Interviewer: The site on bacterial ribosomal protein uL23 mixes exposed hydrophobic side chains with charged ones. How does a nanobody cover the first kind while accommodating the second?

The target is: MSKFTGELLAYKIIKRPIFTEKANDLLTWNTYVFEVSKDANKFQIRHAIEEIFGVKVTKVNTSNYLGKMRRVRKQVGKTPDWKKAMITVAQGQVIPLFEGM

The starting nanobody is: QVQLQESGGGLVQAGGSLRLSCAGSGRLSSLNAVAWFRQAPGKEREFVSSIYFRADYLVYRDSVKGRFTIARDNAANAVYLQMNSLKPEDTAVYYCAATYAGTRPYYWGQGTQVTVSS

Predicted starting complex, target first:
């Protein structure tokens, strides 16, 4: 009897889908954009997406983003750093994202 | 092909709670995900929340985060939407939708009315 053991949980890696106009353009290339854990590598991201959505991932690209500096009444704060992943899936498959419907 | 049936809607005062249920004609565990949508009169249908079963991946619309909770109950073969701190703007027909892994067809229920009076 096999059990899932010891793996980093997919929901801790994949934070949320991103639905900007630029991200929507990538859908014509079977490519989906997600915010992911800043500590996740491409291998972890690929496996998390495949586990959550039951698809085959063919390509993962990542970009790191620095937190945004903001001012409120002469005080400056910084929003958290984050990582974006661009995920391409096998031809004929789709990631079923309800949020973008 | 799964058939979905929503229940649990009704009339409630602002600040109150309701729990919606989405039940399927077959085992919900064979699906990849279930989501809740809502549509108010004269408005476009909008996403509320979803759950992906393979990894308990949950998504919420920002306006309901912290107030609504989506959960699966495998023993009851149902997905629930617990709605707390209800506001008049939550008034809508609520629909559940489901999909299988790696496919495009979405399956929809017929909806349940939620009315929040001020």
């Amino acid at each position: 009897m096999s059990k899932f053991t010891g793996e980093l949980l997919a929901y801790k890696i994949i934070k949320r889908p991103i639905f900007t106009e630029k991200a929507n353009d990538l859908l014509t290339w079977n490519t989906y954009v997600f915010e992911v854990s800043k500590d996740a590598n491409k291998f972890q991201i690929r496996h998390a997406i495949e586990e959550i959505f039951g698809v085959k991932v063919t390509k993962v690209n990542t970009s790191n983003y620095l937190g945004k500096m903001r001012r409120v009444r002469k005080q400056v704060g910084k929003t958290p750093d984050w990582k974006k992943a661009m995920i391409t899936v096998a031809q004929g498959q789709v990631i079923p994202l309800f949020e973008g419907m | 092909q799964v058939q979905l049936q929503e229940s649990g809607g009704g009339l409630v005062q602002a600040g109150g709670s309701l729990r919606l249920s989405c039940a399927g004609s077959g085992r919900l565990s064979s699906l990849n995900a279930v989501a809740w949508f809502r549509q108010a009169p004269g408005k476009e249908r909008e996403f509320v929340s979803s759950i992906y079963f393979r990894a308990d991946y949950l998504v919420y619309r920002d306006s309901v985060k912290g107030r609504f909770t989506i959960a699966r109950d495998n023993a009851a073969n149902a997905v629930y939407l617990q709605m707390n701190s209800l506001k008049p703007e939550d008034t809508a027909v609520y629909y559940c939708a489901a999909t299988y892994a790696g496919t495009r067809p979405y399956y929809w229920g017929q909806g349940t009315q939620v009315t929040v009076s001020s």

Designer: Initially, its CDRs and framework gather around target F98, while CDR2 also covers target I52 and F53. Numbering is sequential along each chain, not an antibody scheme. All structures and binding outcomes here come from computation, not measurement. Each round is compared with the template, the best design so far.

Interviewer: What does N32L+T99V+T103S do?

Designer: It is predicted to be beneficial and becomes the template. In CDR1, L32 keeps the contact with target F53 and adds P96. In CDR3, V99 stays against target P96 and F98, while S103 makes no steady contact. Replacing polar groups beside nonpolar rings plausibly helps, though the three mutations share the credit.

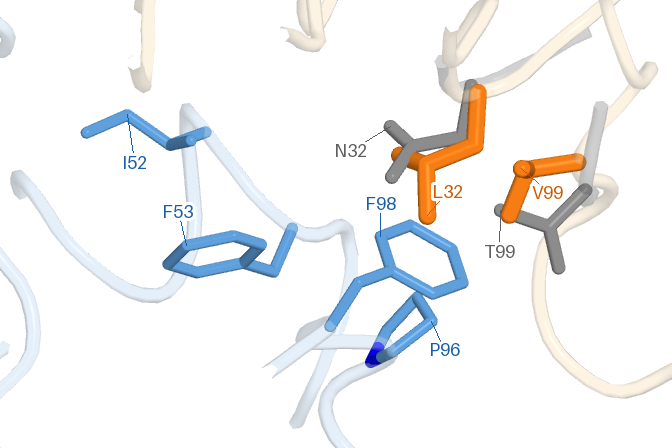
N32L and T99V beside target F53, P96 and F98, with old side chains gray, new ones orange and target residues blue. Throughout, dashed lines are the polar contacts of just the one model drawn; a bond that most other predictions lack is treated as absent in the text.

Interviewer: And L32V+Y52I+Y57N?

Designer: Predicted binding is much weaker, with no reliable pose. In the template, both CDR2 tyrosines cover target I52 and F53. Y52 also hydrogen-bonds to the target's P96 backbone, and Y57 reaches target Y11 and I14. Smaller replacements probably leave that patch poorly covered.

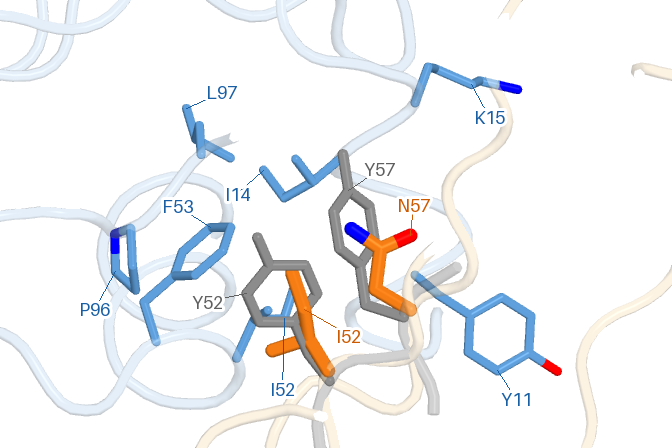
Y57N and Y52I, overlaid on the template's pose, near target Y11, I52 and F53.

Interviewer: What about L32W+Y57W+V59I?

Designer: This is computed to be strongly unfavorable, and the binder has no dependable placement. All three side chains grow, including V59, which rests on target P17. Crowding is possible, but no single culprit can be named.

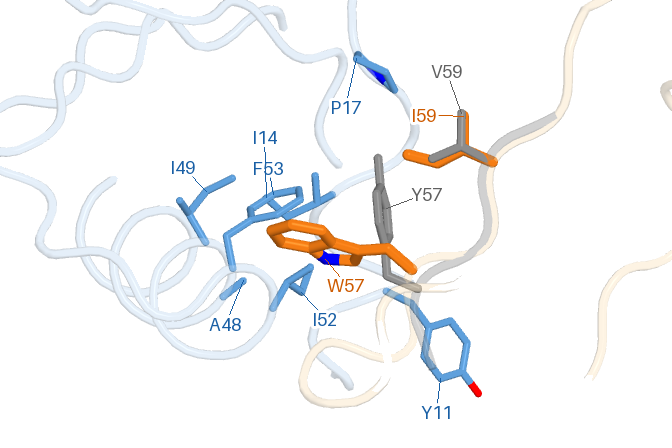
Y57W and V59I, overlaid on the template's pose, near target Y11, I14 and P17.

Interviewer: How does L32D+Y52L+V99D fare?

Designer: It is predicted to be very harmful, leaving the pose uncertain. Two carboxylates replace side chains touching target F53, P96 and F98, where burying charge is likely costly. The binder's Y52 hydroxyl disappears too.

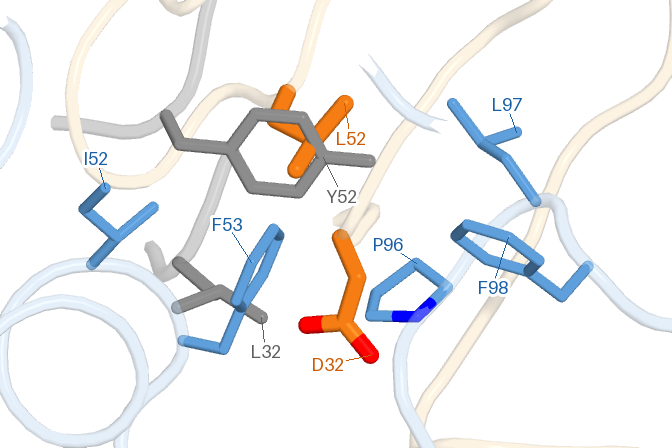
Y52L and L32D near target F53, P96 and F98.

Interviewer: And Y52V+Y57R?

Designer: Predicted binding is again far weaker, with no trustworthy complex. Both rings over target I52 and F53 are gone, and a short valine and a charged arginine seem poor substitutes.

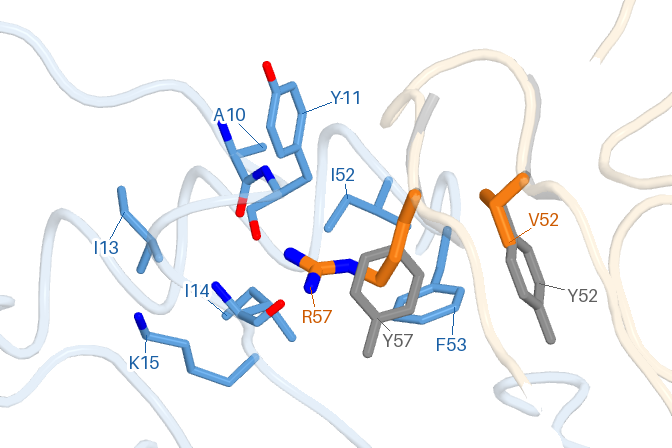
Y57R and Y52V, overlaid on the template's pose, near target Y11, I52 and F53.

Interviewer: What does L32V do alone?

Designer: It is predicted to be deleterious, so leucine stays. Valine loses target F53 and only grazes P96, suggesting that this position needs leucine's reach.

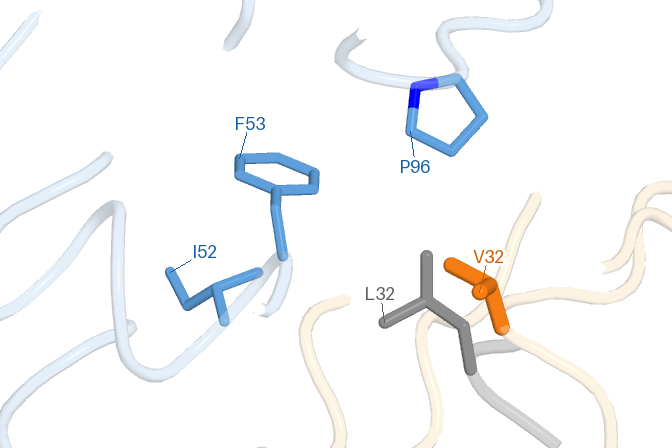
L32V beside target I52, F53 and P96.

Interviewer: What about Y52W+R54N+Y57I?

Designer: The combination is computed to be highly unfavorable, and no clear pose emerges. Besides changing both tyrosines, it removes binder R54, which hydrogen-bonds to the target's E51 backbone. Tryptophan is aromatic, but its effect cannot be separated from the others.

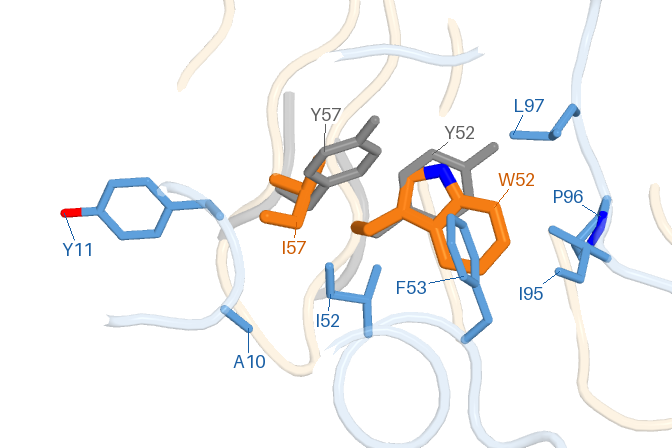
Y57I and Y52W, overlaid on the template's pose, near target Y11, I52 and F53.

Interviewer: And Y52V by itself?

Designer: That is predicted to be severely deleterious, enough alone to unsettle the pose. Valine cannot supply the tyrosine's broad contact with target I52 and F53 or its hydrogen bond to P96. Either loss could matter, and this may partly explain the earlier rounds that replace binder Y52.

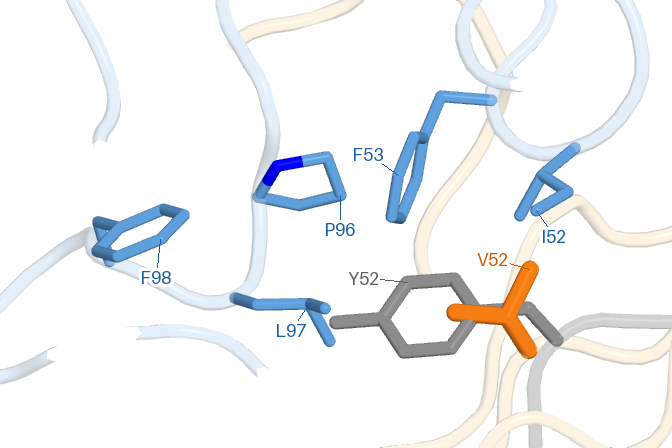
Y52V near target I52, F53 and P96.

Interviewer: What happens with S30D+V59R?

Designer: Predicted binding is stronger, and both mutations enter the template. Where V59 rested on target P17, R59 lies against R16, hydrogen-bonds to the K15 backbone and forms a salt bridge with E99. Binder A33 and Y52 also regain contact with target F98. Position 30 makes no steady contact either way, so arginine is the likelier contributor, though it is not isolated.

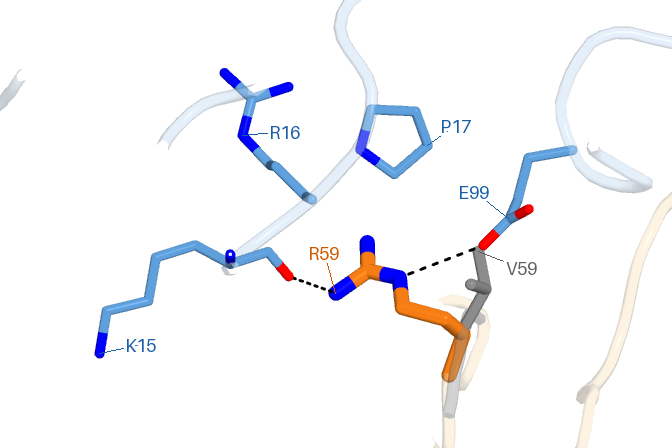
V59R among target K15, R16, P17 and E99.

Interviewer: And L32I+V99L?

Designer: The pair is predicted to be harmful. Binder I32 loses target F53 and P96, while L99 keeps P96 but loses F98. Shape apparently matters as well as hydrophobicity: at position 32, isoleucine and valine both branch near the backbone, and both lose contact.

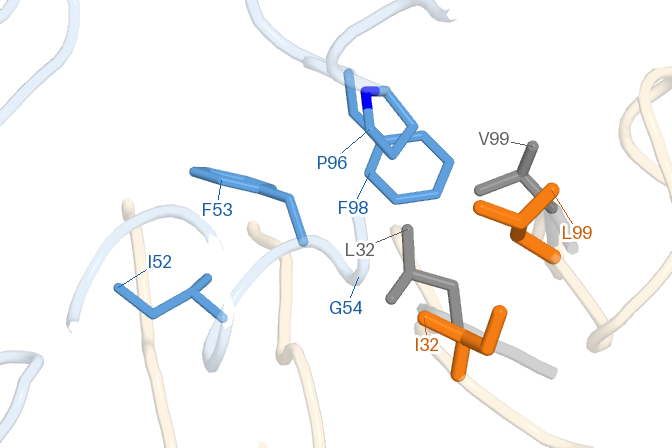
V99L and L32I near target F53, P96 and F98.

Interviewer: What does V34I do?

Designer: It is predicted to be helpful and joins the template. Both residues at this CDR1 position merely brush target F98, and binder R54 loses its packing against target E51 while keeping the hydrogen bond. The contacts do not explain the gain.

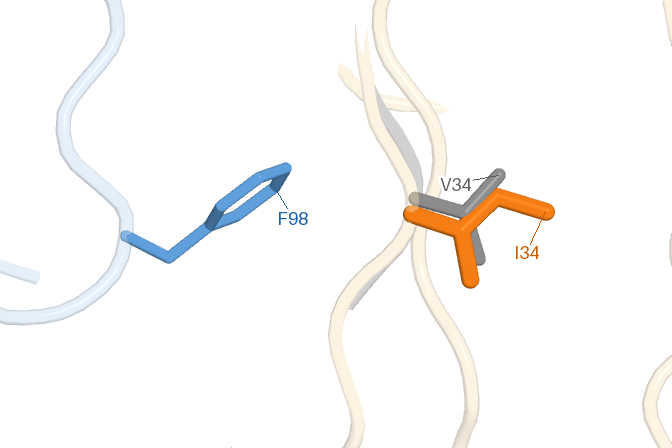
V34I near target F98.

Interviewer: And next door, A33Y?

Designer: Predicted binding is far weaker, without a credible pose. The alanine sits directly against target F98, so a tyrosine probably takes space that the target's ring needs.

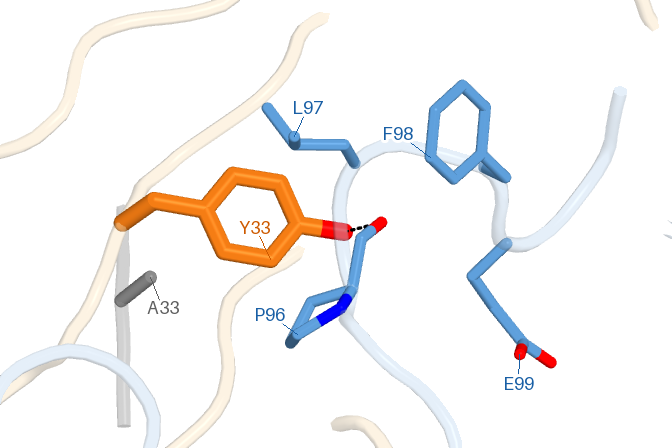
A33Y near target P96, F98 and E99.

Interviewer: How about Y52F+R54Y+R104H?

Designer: It is computed to be very unfavorable, with the binder's placement unresolved. Phenylalanine keeps the ring but lacks the hydroxyl for bonding to target P96. However, the arginine bonded to target E51 also goes, so the hydroxyl's importance remains unproven. Binder R104 has no steady contact to lose.

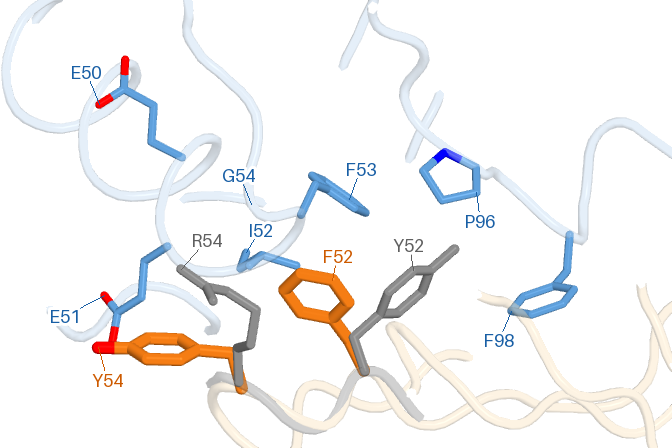
R54Y and Y52F, overlaid on the template's pose, near target E51, I52 and P96.

Interviewer: And S50R+Y52I+R54Y?

Designer: These are predicted to be strongly deleterious, and no convincing pose remains. Binder S50 touches target F98, where arginine may be too bulky, but losing Y52 and R54 could also account for the result.

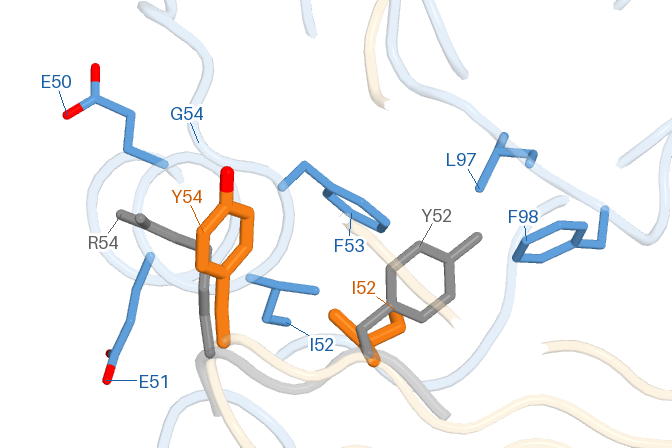
R54Y and Y52I, overlaid on the template's pose, near target E51, F53 and F98.

Interviewer: What about R54K+Y100R?

Designer: The pair is predicted to be neutral, so the template stands. Binder K54 only skims target E51, giving up the backbone hydrogen bond and the G54 contact. Position 100 makes no steady contact before or after. That hydrogen bond therefore looks dispensable, at least in this combination.

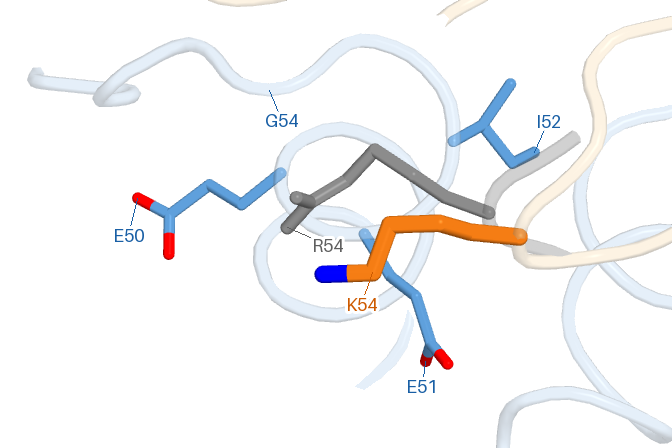
R54K near target E51, I52 and G54.

Interviewer: And D56S+R59H?

Designer: Predicted binding is much weaker, although a pose persists. Binder H59 touches target P17 and hydrogen-bonds to E99, but the salt bridge and the K15 and R16 contacts vanish. Histidine is shorter and mostly uncharged, a plausible cause, though binder position 56 also loses its faint contact with target Y11.

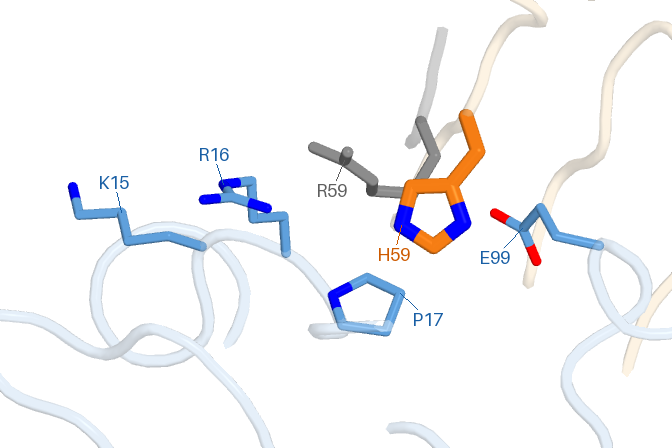
R59H among target K15, R16, P17 and E99.

Interviewer: Which design comes out best overall?

Designer: The one carrying S30D+N32L+V34I+V59R+T99V+T103S. Its predicted binding is far stronger than the starting nanobody's, and its modelled interface is confident.

Its sequence is: QVQLQESGGGLVQAGGSLRLSCAGSGRLSDLLAIAWFRQAPGKEREFVSSIYFRADYLRYRDSVKGRFTIARDNAANAVYLQMNSLKPEDTAVYYCAAVYAGSRPYYWGQGTQVTVSS

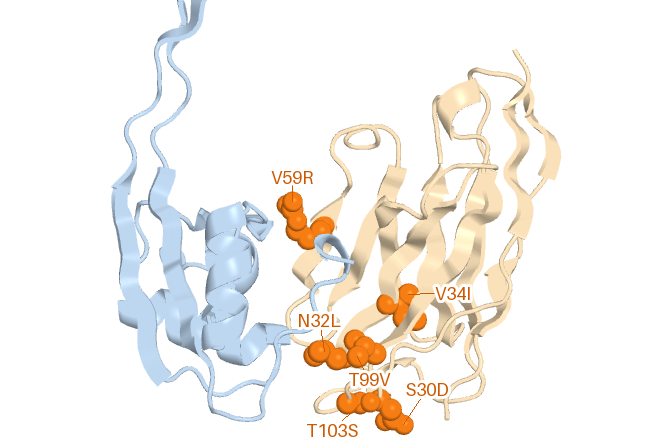
The final complex, with the target pale blue, the binder pale orange and side chains differing from the start as orange spheres.

Interviewer: So what does this target want from a binder?

Designer: The predictions favor a closely fitted hydrophobic center. Target F98 is surrounded by small binder residues A33, A35, S50 and V99 and aromatic F37, F47 and Y106, with W108 on neighboring target M101. Binder L32 bridges target F53 and P96, and Y52 and Y57 cover target I52 and F53, with firmer evidence for Y52. At the edge, they favor a long, positive side chain at binder position 59, reaching target E99 and the K15 backbone. Isoleucine is preferred at 34, while 54 appears to tolerate lysine.

They argue against bulk at binder position 33, valine or isoleucine at 32, and shrinking Y52. Less certainly, they discourage replacing Y57, shortening R59 or putting charge against the hydrophobic center.